The target was the Halobacterial output domain-containing protein from Halobacteria.

Target sequence: MSTRIALDDWDRVVEELEAFGRGGEVTTDEDAVRLEFGNARVTVTRAGEVRTGMPLHDFEQTGEATLVLDHDAGELTVEGDDGEYTFRRPGG

Starting nanobody, numbered sequentially along the chain: QVQLQESGGGLVQAGGSLRLSCAASGRTSSIAAVGWFRQAPGKEREFVAAIHFEIDMWKYVDSVKGRFTISRDNSKNTVYLEMNSLKPEDTAVYYCGAIVNGGRRLSPIASYDYWGQGTQVTVSS

Structure prediction before any mutation:
Amino acid sequence: MSTRIALDDWDRVVEELEAFGRGGEVTTDEDAVRLEFGNARVTVTRAGEVRTGMPLHDFEQTGEATLVLDHDAGELTVEGDDGEYTFRRPGG
Amino acid sequence: QVQLQESGGGLVQAGGSLRLSCAASGRTSSIAAVGWFRQAPGKEREFVAAIHFEIDMWKYVDSVKGRFTISRDNSKNTVYLEMNSLKPEDTAVYYCGAIVNGGRRLSPIASYDYWGQGTQVTVSS
């Protein structure tokens, strides 16, 4: 079961990412949500940047992206113009 | 200092399946990610899929989502591309590449430091 959220729906992005990250450390400020699962990191900003992994960024957004969260599978997918990028959190 | 060898290509009818292998040798502990690219005649080499070696993270181009699966055998330094529901437009030479420098994005061709020689995949209608 997956939940799809546009990045510009920020209140919902924060809510879903905080739920996704409860197995790790979650930091939320006005402009960003940051998830940490040991060495794995996910940062989503209100400005529309999504960064995943140890400093590896493989998502460049010129306008809109959609987040797809499957909380049961522990997967976060970022859909952009040139493909999709999936991160699976440790521990399910 | 990293060598890559693709295998598993061939001729298959539309709707069929193939499994490509990318075997790494040399200084394989330096590999951060492996990606698959493909190049059809007269076209530019394009990104297909990639898998990260240090975290559980992978990427696909939209045209292969749901049909291709990238995976890794941790014990053999081998990355696989399982290709199902093949279409004639998947016909190309498939290359695997390795990223050994950190801080690189998975989809740009320039991120990849080492390349294999390629394996031909031909899908007939």

All structures and binding effects described here were computed, so each is a prediction rather than a measurement.

The first variant made two CDR3 swaps, S107G and P108A. The binder's Ser107 had grazed target Asp82, while its Pro108 had no steady contact. When it came to this pair, predicted binding stayed about where it was, and the starting design remained the baseline. Gly107 brushed target Asp58, Ala108 stayed clear, and the binder's Lys59 moved its salt bridge from target Asp82 to Glu60. Neither original side chain seemed essential at this stage.

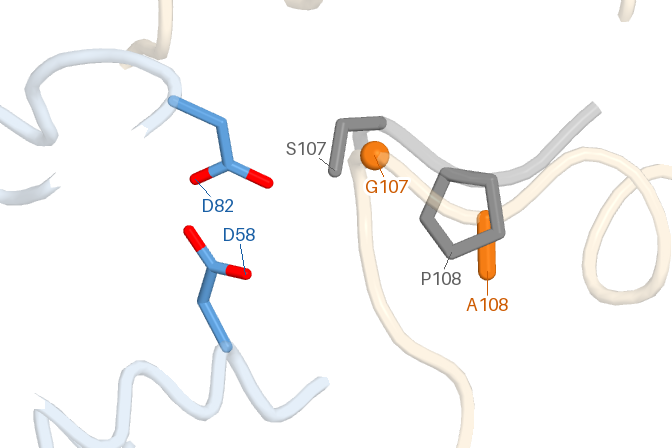
S107G and P108A near target Asp58 and Asp82, with old side chains in gray, new ones in orange and target residues in blue. In every panel, a dashed line is a polar contact in that particular model; the text follows the consensus of the predictions, so the two can differ.

W58N and K59N altered CDR2. The binder's Trp58 had packed against target Glu75, Thr86 and Arg88, with a backbone hydrogen bond to Thr86. Its Lys59 had formed a salt bridge with target Asp82 and rested against Glu84 and Tyr85. Modelled binding was far weaker than the baseline's. No reliable pose emerged, but two short, neutral asparagines probably could not replace a broad ring and a positive charge.

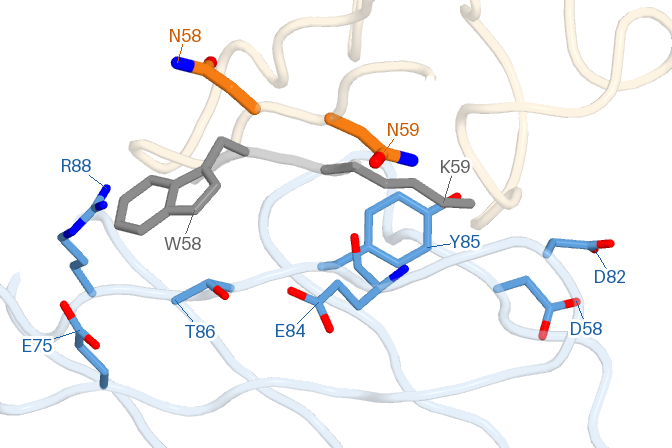
W58N and K59N with target Asp58, Glu75, Asp82, Glu84, Tyr85, Thr86 and Arg88.

R104Y and S107N replaced the binder's Arg104, which had no steady contact, and Ser107, which skimmed target Asp82. With these CDR3 swaps, the predicted affinity for the target fell sharply. The variant could not be placed with confidence, and the sparse original contacts did not explain the loss.

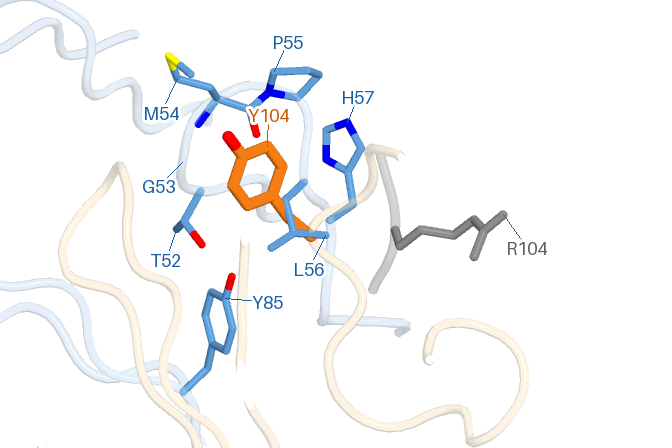
R104Y laid onto the earlier design's pose, near target Thr52 through His57 and Tyr85.

K59T removed the binder's lysine that paired with target Asp82, and R105L replaced a CDR3 arginine that lightly touched target Glu60. For this combination, predicted binding got worse. The pose was uncertain, but both swaps took positive charge away from an acidic surface, a plausible cost.

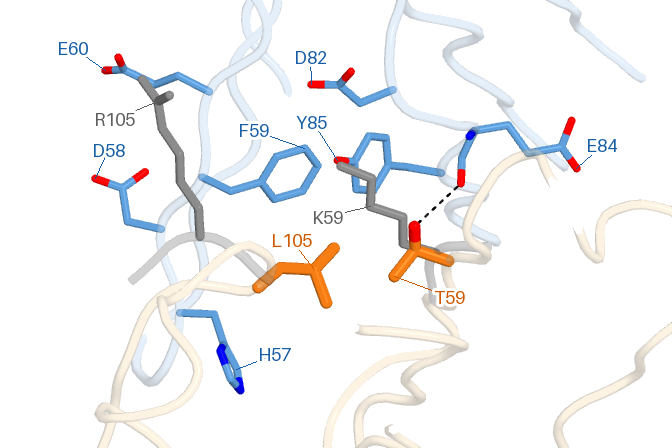
K59T and R105L with target His57 through Glu60, Asp82, Glu84 and Tyr85.

I55F and D56Y brought aromatic rings into CDR2. The binder's Ile55 had packed on target Ala40 and Gly53, while its Asp56 had held target Arg88 through packing, a salt bridge and a backbone hydrogen bond. The prediction was for much weaker binding than the baseline's. No dependable pose was found. Tyrosine could not keep the salt bridge, and either ring may have been too bulky.

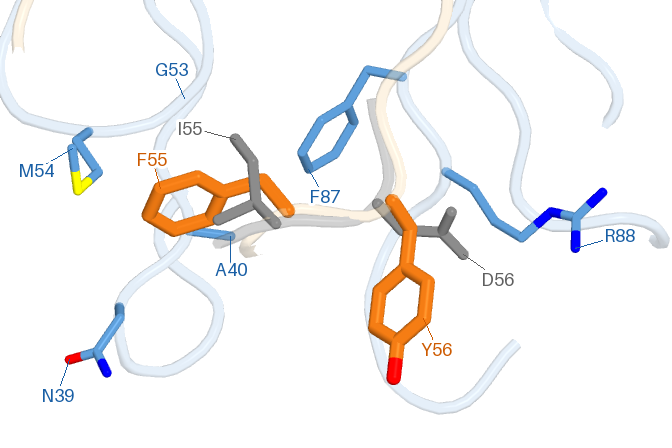
I55F and D56Y with target Asn39, Ala40, Gly53, Met54, Phe87 and Arg88.

M57G removed a CDR2 side chain that had packed on target Thr52, Tyr85 and Phe87. It came with N101P, at a CDR3 position without steady contact. With these swaps, the predicted affinity rose, and the variant became the baseline. Gly57 only skimmed target Tyr85, Thr86 and Phe87, and Pro101 made no lasting contact. However, the binder's His52 now packed on and hydrogen-bonded to target Tyr85, and its Ile55 reached target Thr52. Removing methionine may have let these neighbours settle in, though proline could also have helped by stiffening CDR3.

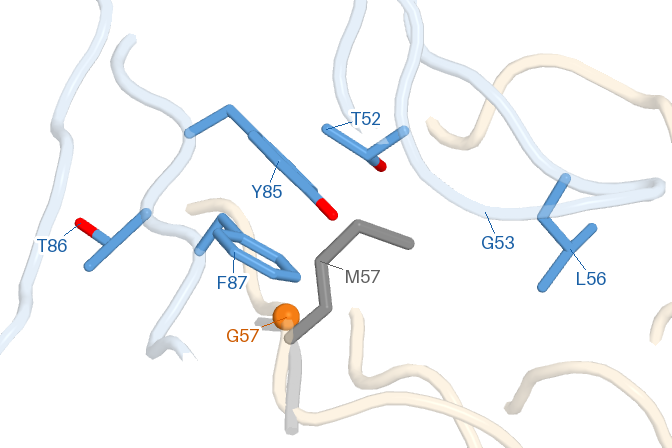
M57G with target Thr52, Gly53, Leu56, Tyr85, Thr86 and Phe87.

G102R and L106G changed CDR3, where the binder's Gly102 had brushed target Leu56 and its Leu106 had packed on target Tyr85. When it came to these swaps, predicted binding got much worse. With no trustworthy pose, the likely causes were lost hydrophobic cover on the tyrosine, crowding from the arginine, or both.

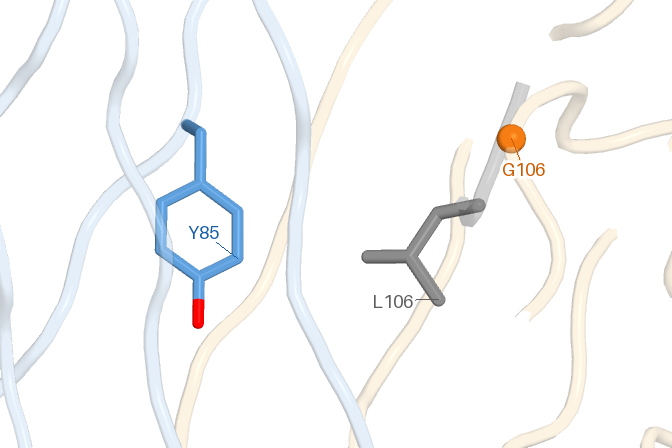
L106G laid onto the earlier design's pose, beside target Tyr85.

D56K reversed the charge of the binder residue that packed on and backbone-bonded to target Arg88, while G102W enlarged the glycine beside target Leu56. Computed binding weakened greatly relative to the baseline. The variant had no convincing pose. Lysine would be expected to repel the arginine, and tryptophan may not have fitted in the loop.

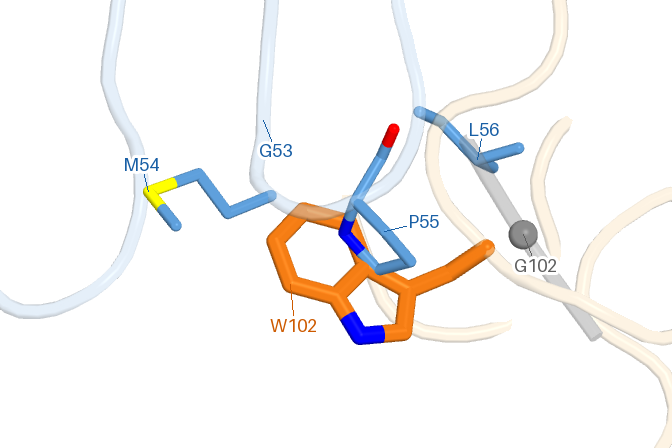
G102W laid onto the earlier design's pose, near target Gly53, Met54, Pro55 and Leu56.

W58D replaced the binder's ring lying across target Glu75, Thr86 and Arg88, and G102F again changed the glycine near target Leu56. With this pair, the predicted affinity fell steeply. The pose was unresolved, but aspartate would have sacrificed packing and put a negative charge near target Glu75. Arginine, tryptophan and phenylalanine had now all fared poorly at binder position 102, suggesting little room there, although each had come with another potentially costly swap.

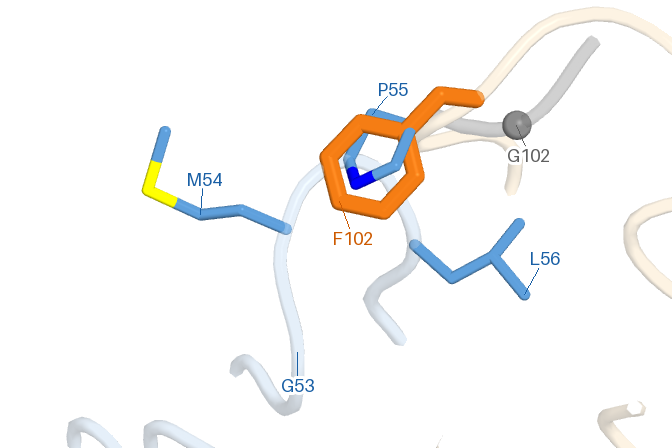
G102F laid onto the earlier design's pose, near target Gly53, Met54, Pro55 and Leu56.

R104S was paired with P108A in CDR3. In the baseline, the binder's Arg104 only grazed target His57, and its Pro108 had no steady contact. For these swaps, predicted binding got better, and both were carried forward. Ser104 formed a backbone hydrogen bond with target Asp58, while Ala108 stayed clear and the binder's Ile55 lost its packing on target Gly53 and Phe87. A smaller side chain may have let the loop approach the target more favorably, but the contribution of Ala108 could not be separated.

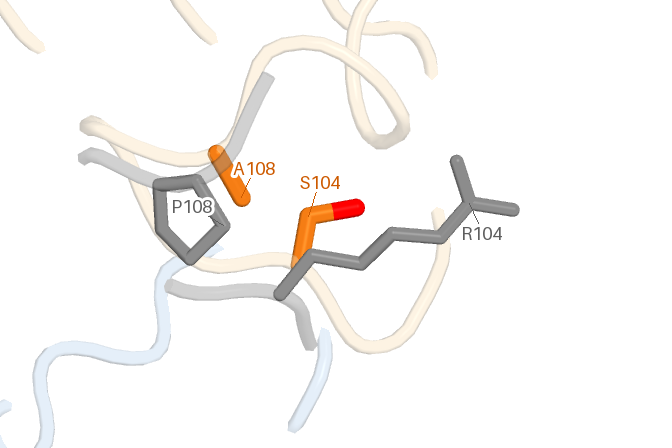
R104S and P108A, with no target residue close enough to be drawn.

G57M and S104R restored two starting residues. The binder's Gly57 had lightly touched target Tyr85, Thr86 and Phe87, and its Ser104 had backbone-bonded to target Asp58. Modelled binding was far weaker than the baseline's. Met57 packed on target Val50, Thr52, Tyr85 and Phe87, while Arg104 packed on target Leu56 and backbone-bonded to His57. Yet the binder's His52 lost its hold on target Tyr85, and its Arg105 left target Glu60. The added packing apparently did not repay what it displaced, consistent with Met57 keeping His52 from the tyrosine.

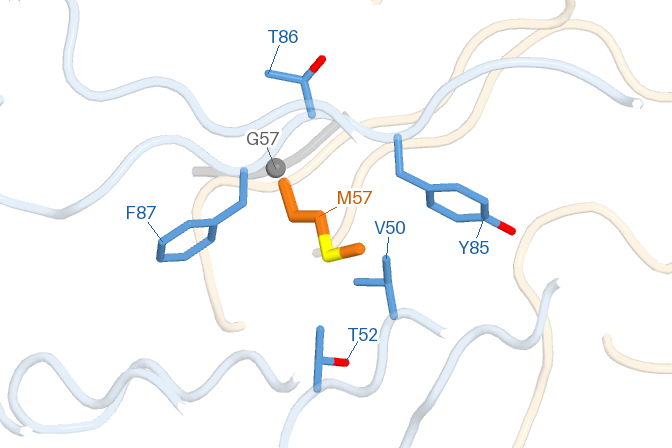
G57M with target Val50, Thr52, Tyr85, Thr86 and Phe87.

A32V enlarged a CDR1 alanine that had barely reached target Leu56 and His57, and A110E changed a CDR3 residue with no steady contact. With these swaps, the predicted affinity rose, making this variant the baseline. Val32 packed on target His57, while Glu110 stayed off the interface. The binder's Ile55 regained target Gly53 and its Lys59 added packing on Gly83, though its Lys65 lost a salt bridge to target Glu79. Valine plausibly filled a small gap, but an indirect effect of the glutamate remained possible.

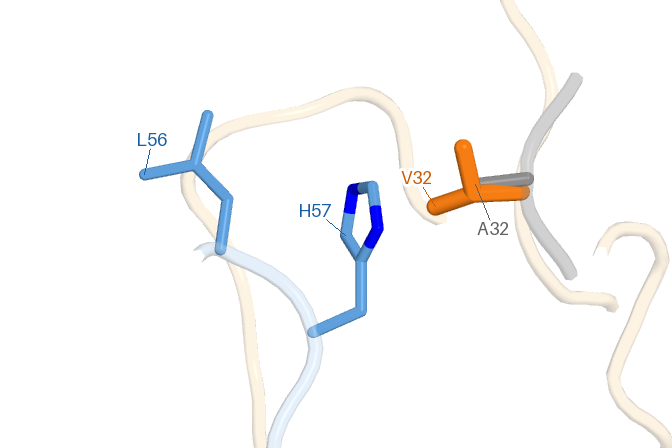
A32V with target Leu56 and His57.

L106M and S107V replaced the binder's leucine on target Tyr85 and its serine, which by now hydrogen-bonded to target Asp82. When it came to this pair, predicted binding got far worse. No secure pose was obtained. Valine lacked the hydroxyl for that bond, and flexible methionine may have fitted the tyrosine less well than branched leucine.

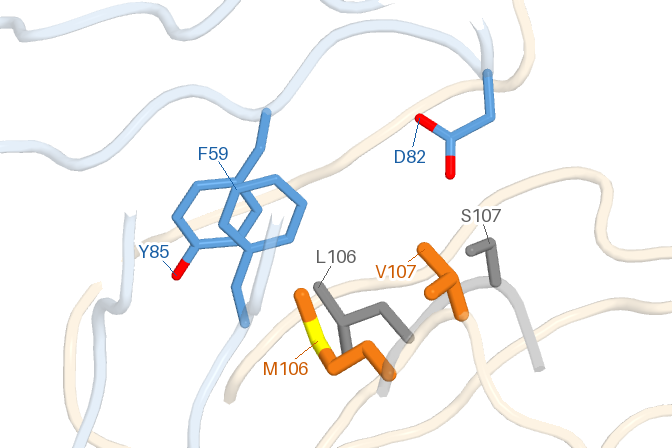
L106M and S107V with target Phe59, Asp82 and Tyr85.

D56P and W58Y changed the CDR2 residues that backbone-bonded to target Arg88 and Thr86, respectively. The binder's Asp56 also supplied a salt bridge to Arg88, across which its Trp58 packed. Computed binding was greatly weakened relative to the baseline. The pose was doubtful. Proline, lacking both a charge and a backbone NH, could have disrupted the pairing, while tyrosine offered less surface than tryptophan.

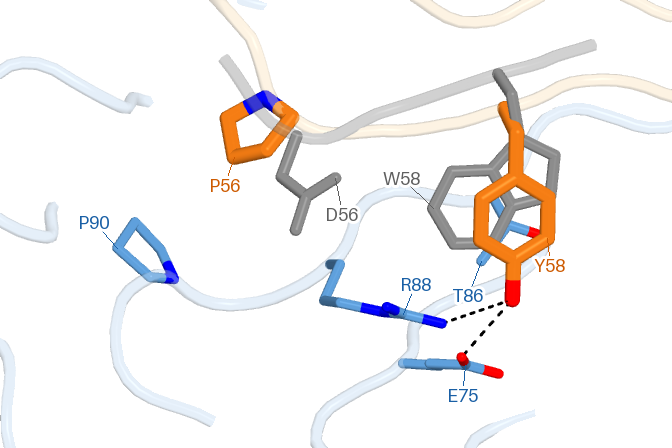
D56P and W58Y with target Glu75, Thr86, Arg88 and Pro90.

S29D altered a CDR1 serine without steady contact, and S107G removed the binder's hydroxyl bonded to target Asp82. With these swaps, the predicted affinity fell. Neither new residue held a contact, the binder's Lys59 lost packing on target Asp82 and Gly83, and its Ile55 left target Gly53. Gly107 had been tolerated in the first variant, when the serine only grazed Asp82, so the serine may have mattered more once it formed a bond. Extra negative charge from Asp29 could also have hurt against this acidic target.

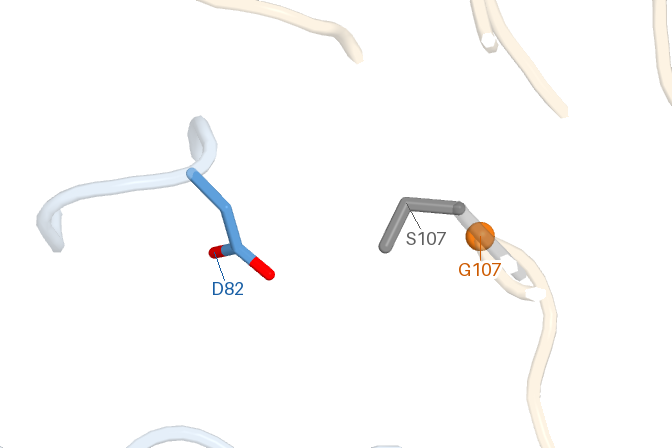
S107G beside target Asp82.

G103E and L106T replaced the binder's Gly103, which brushed target His57, and Leu106, which packed on target Tyr85. For this combination, predicted binding got much worse, and the pose shifted. Glu103 hydrogen-bonded to target His57, while Thr106 packed on target Leu56 and Asp58 and hydrogen-bonded to the latter. The binder's His52 also reached those two residues, but its Val32, Ile55 and Lys59 lost packing on target His57, Gly53 and Asp82, respectively. The new polar contacts apparently could not compensate for the disturbed fit.

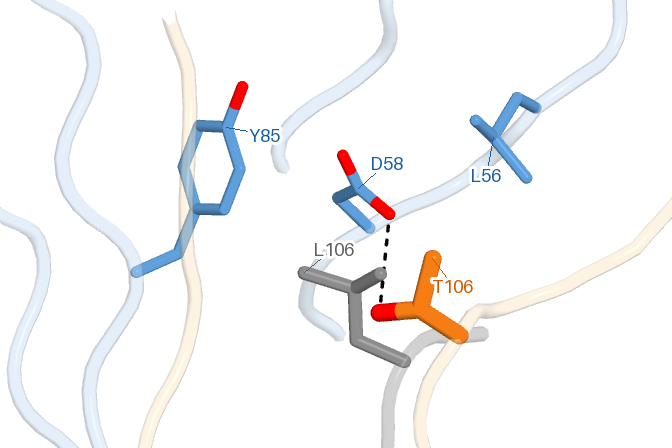
L106T with target Leu56, Asp58 and Tyr85.

H52Y changed the binder's histidine that packed on and hydrogen-bonded to target Tyr85. S104D changed a serine that now only skimmed target Asp58 and Phe59. Modelled binding was far weaker than the baseline's. Tyr52 packed on target Gly53 and Tyr85 without the hydrogen bond, and Asp104 merely brushed target Leu56 and His57. The binder's Ile55 left target Thr52, and its Asp56 lost the salt bridge to target Arg88. The larger ring may have unsettled CDR2, and the aspartate may have been repelled by target Asp58.

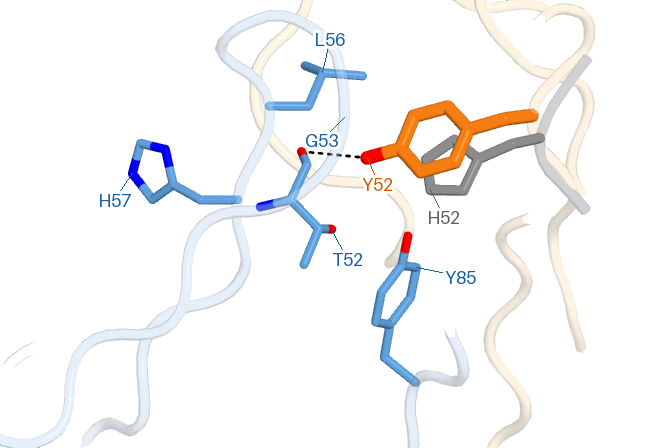
H52Y with target Thr52, Gly53, Leu56, His57 and Tyr85.

The best design carried A32V, M57G, N101P, R104S, P108A and A110E. It was predicted to bind far better than the starting nanobody, and its interface was modelled with confidence.

Final sequence: QVQLQESGGGLVQAGGSLRLSCAASGRTSSIVAVGWFRQAPGKEREFVAAIHFEIDGWKYVDSVKGRFTISRDNSKNTVYLEMNSLKPEDTAVYYCGAIVPGGSRLSAIESYDYWGQGTQVTVSS

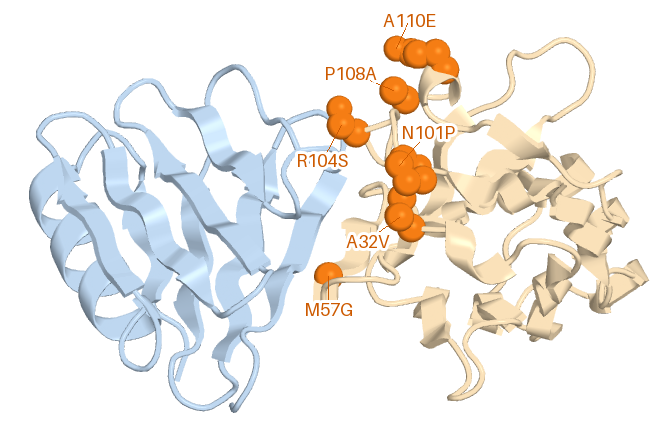
The whole final complex, with the target in pale blue, the binder in pale orange and side chains that differ from the start as orange spheres.

The predictions favored a binder that paired its backbone with the target's strand, using Asp56, Trp58 and Tyr60 against target Arg88, Thr86 and Glu84. Along that strand they favored an acid at binder position 56 for target Arg88, a broad aromatic ring at 58, and lysines at 59 and 65 for target Asp82 and Glu84. Target Tyr85 was best served by the binder's hydrogen-bonding His52 and hydrophobic Leu106, with Gly57 apparently leaving room. Around this core, the binder's Ile55 covered target Ala40, Thr52 through Met54 and Phe87, its compact Val32 and Pro101 met target His57, its Arg105 lay against target Glu60, and its Ser107 offered a hydroxyl to target Asp82.

Because swaps came in pairs, these preferences remained inferences. The predictions argued against bulk at binder positions 57, 102 and 104, against losing the charges at 56 and 59, and against replacing Trp58 or Leu106. They favored small side chains that let the existing contacts settle over larger ones that added contacts at their neighbours' expense.